User: The target is the bacterial zinc-dependent sulfurtransferase SufU.

Target sequence: MDSLRELYQEVILDHGKNPRNFTTPDNATNKALGNNPLCGDQLTVYLKVDSGFVEDVSFIGHGCAISIASASMMTEFIKGKSEDEIKQIFNKFHEMCTDEGIDKGSIEELEKLQVLSGVREYPTRVKCATLPWHTLLAALAGEKEVTTE

Starting minibinder: DLEDFEEEGFEIIYFTGVDIDGNEVYNYDVIFEKENLSAHIYINLKKNKASVAIGNKTYKLSKSKYKVDEDDDVDDIAEKLIKKLIKLFKAEQ

Computed backbone of the complex, before any changes:
Amino acid sequence: MDSLRELYQEVILDHGKNPRNFTTPDNATNKALGNNPLCGDQLTVYLKVDSGFVEDVSFIGHGCAISIASASMMTEFIKGKSEDEIKQIFNKFHEMCTDEGIDKGSIEELEKLQVLSGVREYPTRVKCATLPWHTLLAALAGEKEVTTE
Amino acid sequence: DLEDFEEEGFEIIYFTGVDIDGNEVYNYDVIFEKENLSAHIYINLKKNKASVAIGNKTYKLSKSKYKVDEDDDVDDIAEKLIKKLIKLFKAEQ
């Protein structure tokens, strides 16, 4: 009984219309451009990495409400974390979004990110939700650009 | 008028964004709940382009591109594109 409208929960609309950490910083150490050419989403993620930890994170860009809200919540969630922690978080997030064996304990660890779980019913929206995370990992790896087809 | 489309069973979610060059851009998520369909409209007046991307469970992902004038009214562009979407979605009945 899920409908597409149910993806647009109040939290998604808030973060889509009022994205957090939505700025171009003047002290970034890493950045990457992420593209989802099928949906038209385009984001730049900026990081300040210090001693293997993401000290600060921000983004600019445009896209559907799902991609912008995902980026906004990502920046709040991963600040202060290491690359290994971020990879573990993304693996859980990706499993949630693709319905690849849902573990309630793992989903609860995603906290506010859980509002995006409905994308699993809409394959094109999975790419919207995951683009910011692929872009973040590219930035950490020193890659300039990533595309999610 | 965008409110007229909501009375026809379409929900429109509008918000702004920024392209890679710092230009303000305009975004519309268009949802037709009865058909379980959605589309994303992107308008960049500074780069003279707009696009419509459609995708859900029942539609193959597709993207159409349009040329626009920098002096065009964004609401007029969006209205025209939404009318095209409505025509397309109803034709799939």

Reply: All structures and binding outcomes here are computed predictions, with no measured affinities behind them.

User: What affinity change is expected from the binder substitution L61Y?

Reply: None to speak of. Leu61, on the binder's fifth strand, rests against the target's Leu38 and Thr124, while tyrosine keeps only Leu38. Elsewhere, binder Asn36 gains contact with target Tyr122, and binder Ile20 leaves target Leu33. The starting design remains the reference.

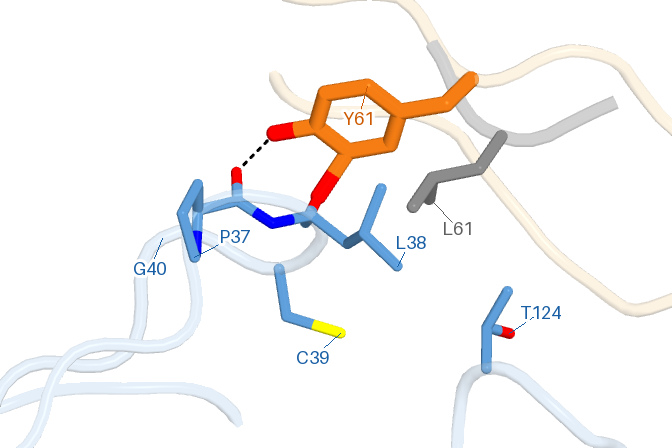
L61Y beside target Leu38 and Thr124, with the old side chain gray, the new one orange and target residues blue. Each close-up shows one of several predicted models, with close polar atoms joined by dashes; the text goes by what most predictions agree on, which may be fewer bonds.

User: Is the L61F variant a tighter or a looser binder than the reference?

Reply: Neither; its predicted affinity roughly matches. Phenylalanine makes no lasting target contact, which suggests that the leucine's packing contributes little. Leu61 stays.

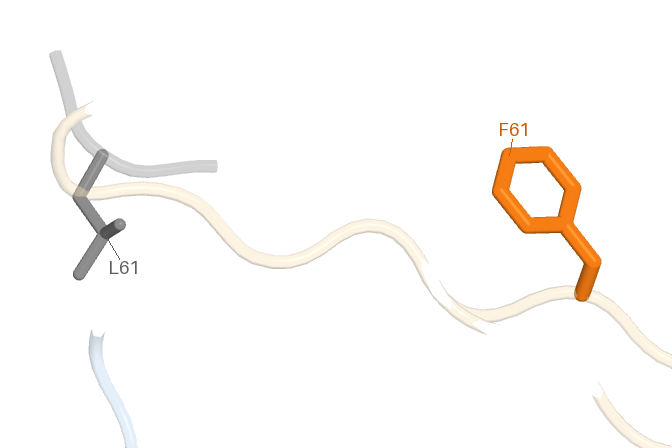
L61F, with the old binder laid onto the new pose and no target residue close enough to draw.

User: In short, how should I20N affect binding?

Reply: It is expected to have essentially no effect. This binder loop position trades nonpolar contact with target Leu33 for hydrogen bonds to target Gln42 and Thr44. The exchange appears about even, and Ile20 is kept.

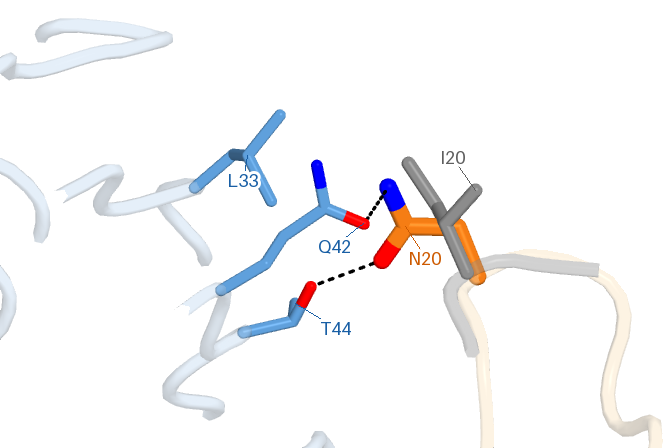
I20N with target Leu33, Gln42 and Thr44.

User: What affinity change is expected from I13R, N27R, N56Q and L61V together?

Reply: A large decrease, with no reliable bound arrangement. In the reference, Ile13 on the first strand lies against target Tyr8 and Leu13, whereas Asn27 and Asn56 only graze the target. Putting charged arginine on that hydrophobic patch is a plausible cause, but the substitutions cannot be separated. None is retained.

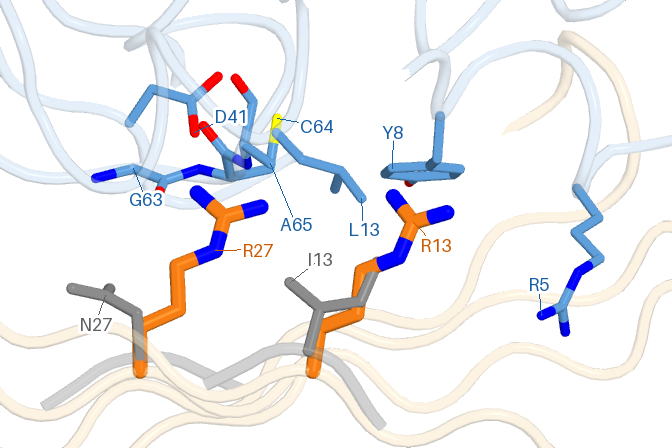
I13R and N27R laid onto the earlier design's pose, near target Tyr8, Leu13, Gly63 and Cys64.

User: Does combining Y14R, I20V and D29L give a tighter or a looser binder?

Reply: Far looser, by prediction, and the model cannot place it with confidence. Asp29, on the second strand, normally contacts target Cys64 and hydrogen-bonds to the backbone of target Ala65, a bond leucine's side chain cannot make. That loss may matter, though the changes at Tyr14, which skims target Lys17, and at Ile20 could contribute. The reference stands.

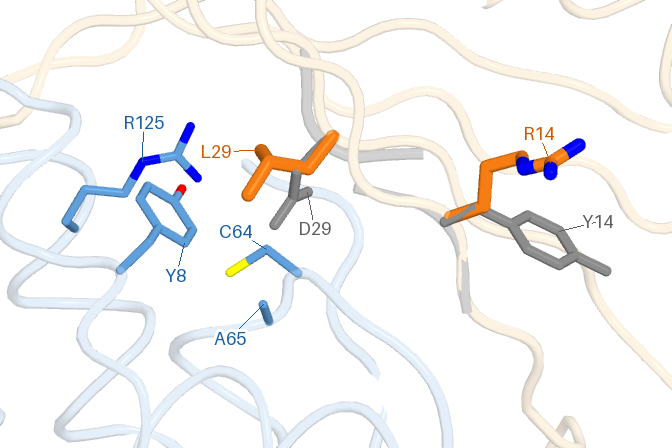
D29L and Y14R laid onto the earlier design's pose, with target Tyr8, Cys64, Ala65 and Arg125.

User: What is the expected effect of N27V?

Reply: It is expected to enhance binding. Asn27 on the second strand brushes target His62 and Gly63, and valine brushes only Gly63, so direct contact explains little. However, binder Val18 gains packing against target Ile60 and Gly61 and a backbone hydrogen bond with His62, while binder Ile20 and His40 lose some contact. Valine favors strands and may steady the sheet. This becomes the reference.

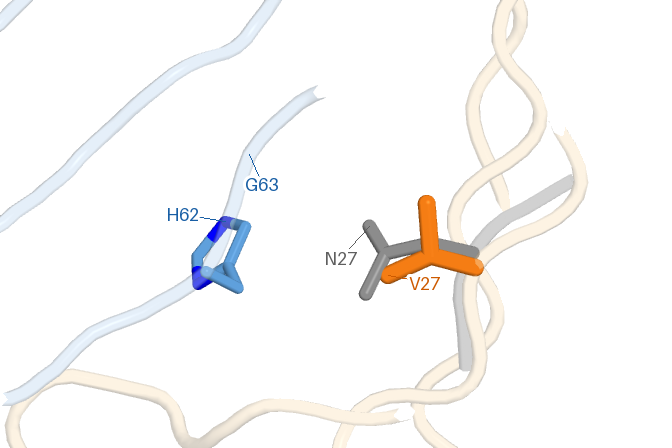
N27V next to target His62 and Gly63.

User: How is affinity expected to change with Y14F, S38M, A53Y and L88I?

Reply: It increases in the prediction. On the third strand, Met38 replaces serine's hydrogen bond to target Arg125 with packing against Leu4 and Arg125. On the fourth, Tyr53 covers target Gly40 as well as the Cys39 that alanine touched. The binder's Asn56 and Lys57 also gain backbone hydrogen bonds to target Thr124. Phe14 still only skims the target, and helical position 88 has no steady contact. The larger side chains may fill the interface better, but no single substitution can take the credit. All are carried forward.

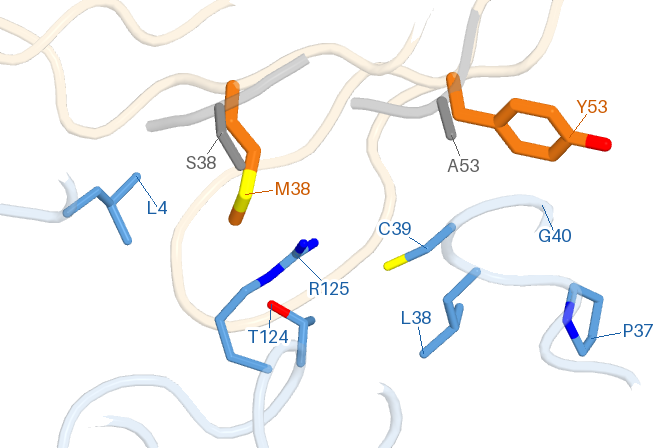
A53Y and S38M with target Leu4, Cys39, Gly40 and Arg125.

User: Is a variant with V25R, E33M and Y53Q tighter or looser than that reference?

Reply: It is predicted to be much looser, with no dependable pose. Each substitution alters a contact: binder Val25 with target His62, Glu33 with target Arg5, and Tyr53 with target Cys39 and Gly40. Crowding from arginine, the lost negative charge or the lost aromatic ring could each be responsible. The set is dropped.

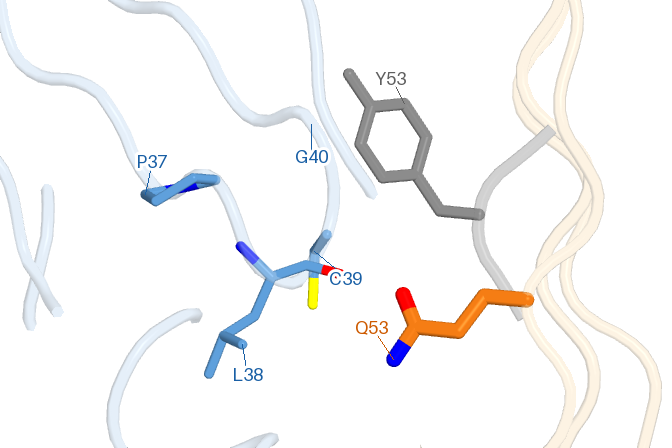
Y53Q laid onto the earlier design's pose, beside target Cys39 and Gly40.

User: Briefly, what should E11R do to binding?

Reply: No real effect is expected. Glu11, on the first strand, forms a salt bridge with target Arg5. Arginine puts a like charge there, but hydrogen-bonds to the backbone of target Arg5 and Tyr8, which may compensate. Glu11 remains.

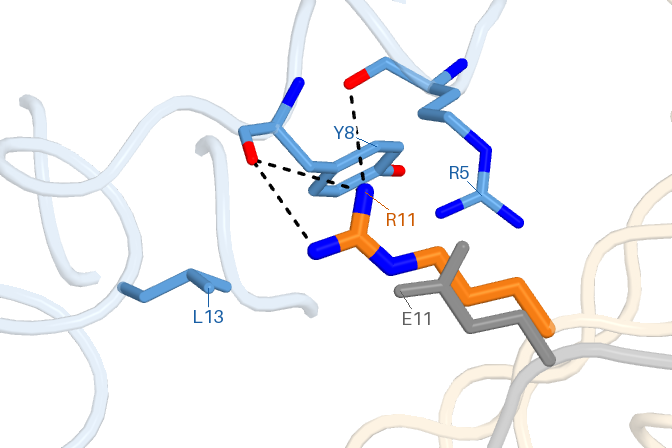
E11R with target Arg5, Tyr8 and Leu13.

User: What is the expected affinity change for F15L?

Reply: An increase. Phe15, also on the first strand, sits against target Lys17, Gly63, Cys64 and Ala65. Leucine exchanges Gly63 for Gly16 and keeps the rest. The smaller, branched side chain may fit better beside this target helix, even though binder Val18 loses its backbone bond with His62. This is the new reference.

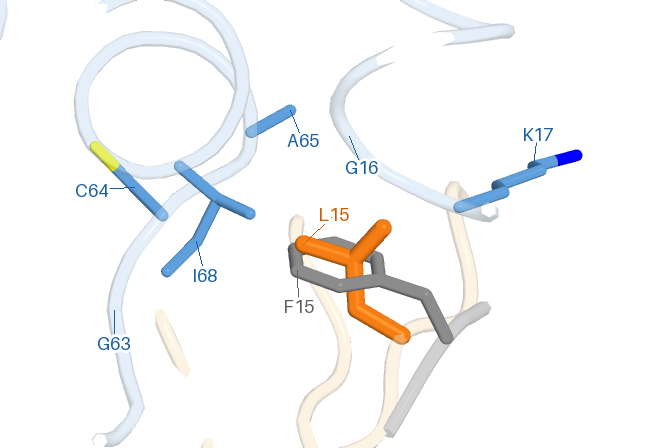
F15L among target Gly16, Lys17, Gly63, Cys64 and Ala65.

User: Do N36K, M38A and H40Y together tighten or loosen binding?

Reply: They loosen it greatly in the prediction. All lie on the third strand. Position 36 makes only glancing contact either way, while Ala38 gives up most of methionine's packing on target Leu4 and Arg125. Tyr40 keeps histidine's contacts with target Cys39 and Cys64 and adds hydrogen bonds to His62 and the Gly63 backbone, but loses the one to Arg125. Binder Tyr42 also loses its hold on Cys39, while Asp29 gains a salt bridge with Arg125. The new contacts apparently fail to repay the losses, though the blame cannot be divided. The reference is unchanged.

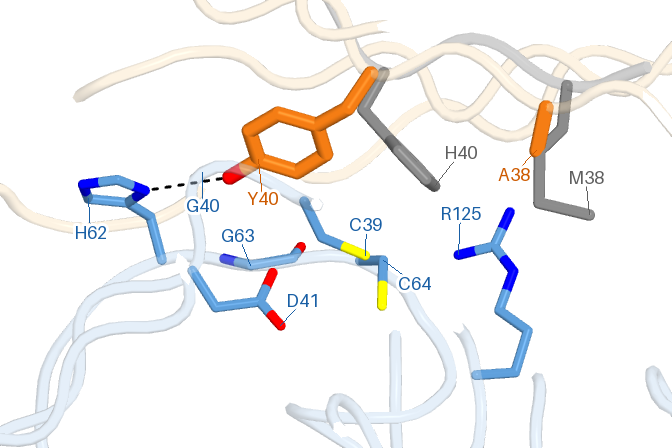
H40Y and M38A with target Cys39, His62, Gly63, Cys64 and Arg125.

User: What effect is expected from V27F, E33Q and N36D?

Reply: They are expected to diminish binding sharply, leaving no trustworthy pose. Phenylalanine may be too bulky where Val27 skirts target His62 and Gly63. Glutamine cannot keep Glu33's salt bridge with target Arg5, and Asp36 adds a charge near target Leu4 and Tyr122. Any of these could contribute, and none is kept.

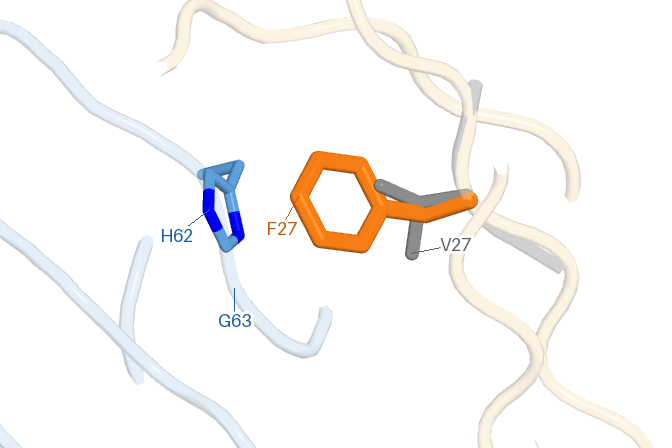
V27F laid onto the earlier design's pose, near target His62 and Gly63.

User: What affinity change is expected with F10Y, F32A and G55D?

Reply: An increase. Positions 10 and 32 have no steady target contact before or after, and Gly55 on the fourth strand has none either. Asp55, however, packs against target Leu38 and Thr124, hydrogen-bonds to Thr124 and forms a salt bridge with Arg125. That charge pairing is the likeliest explanation, although no trial isolates it. All three enter the reference.

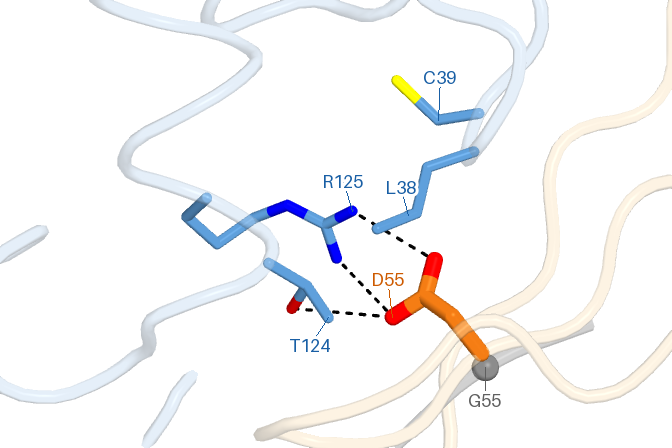
G55D with target Leu38, Thr124 and Arg125.

User: Is the F89D variant tighter or looser?

Reply: Looser, as modelled. Neither residue at this position in the binder's second helix makes steady target contact, so the effect seems indirect: a charge replacing an aromatic ring may disturb the fold. Binder Glu33 loses packing on target Ser3, Asp55 loses it on Leu38, and Lys57 loses a backbone bond with Thr124, though Leu61 regains Leu38. Phe89 stays.

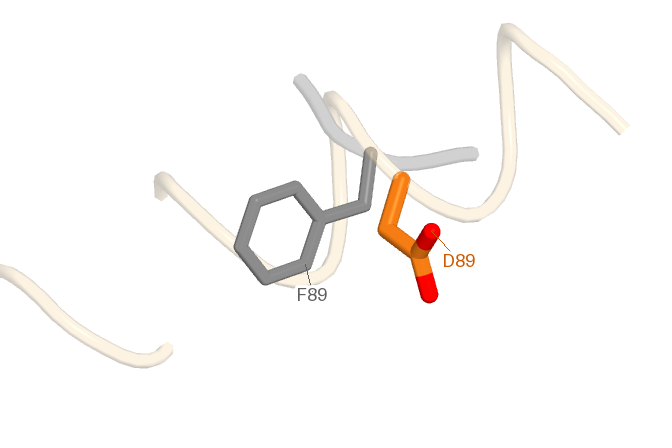
F89D, with no target residue close enough to draw.

User: In short, what is the expected effect of E33P?

Reply: It is expected to diminish binding. In the reference, this loop glutamate hydrogen-bonds to target Ser3 and the backbone of Leu4. Proline cannot make those bonds and merely grazes Arg5; its rigid ring may also reshape the loop. Binder Asp55 and Lys57 lose contacts with target Leu38 and Thr124 too. Glu33 is retained.

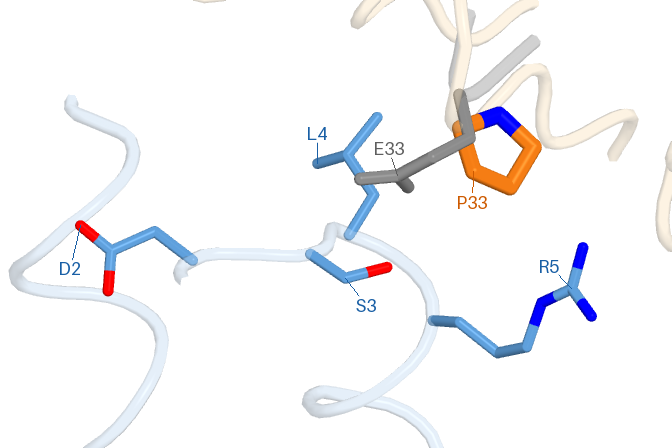
E33P near target Asp2, Ser3, Leu4 and Arg5.

User: Which design is best overall, and what does this target want from a binder?

Reply: The best carries F10Y, Y14F, F15L, N27V, F32A, S38M, A53Y, G55D and L88I. It is predicted to bind far better than the start, with a confidently modelled interface.

Final sequence: DLEDFEEEGYEIIFLTGVDIDGNEVYVYDVIAEKENLMAHIYINLKKNKASVYIDNKTYKLSKSKYKVDEDDDVDDIAEKLIKKLIKIFKAEQ

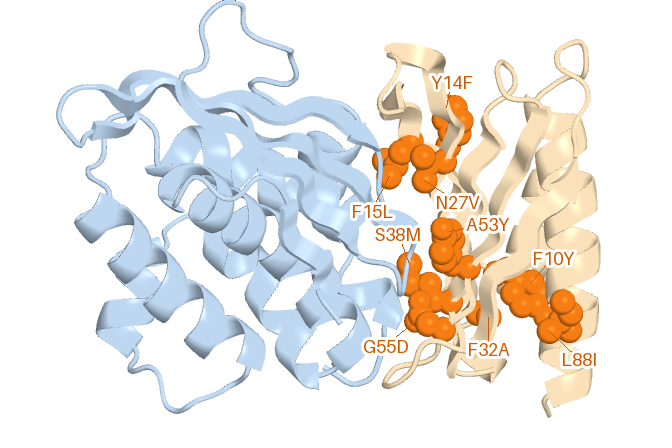
The whole final complex, with the target pale blue, the binder pale orange and side chains that differ from the start as orange spheres.

The predictions favor a sheet presenting hydrophobic side chains: binder Ile13, Ile31 and Met38 around target Tyr8, Leu15 against Gly16, Lys17, Cys64 and Ala65, and Val25 on His62. Binder Val18 pairs its backbone with target Gly61, and valine suits position 27. The rings of binder His40, Tyr42 and Tyr53 surround target Cys39.

They also favor well-placed acids: binder Asp29 at the target's Ala65 backbone, Glu33 at Ser3 and Leu4, and Asp55 at Thr124 and Arg125, supported by backbone bonds from binder Asn56 and Lys57 to Thr124. Binder positions 11, 20 and 61 tolerate the single substitutions tried.

The predictions argue against proline at 33 and aspartate at 89. More tentatively, since the evidence comes from combined substitutions, they discourage arginine at 13 or 25, bulky residues at 27, and removing Asp29, Met38, His40 or Tyr53.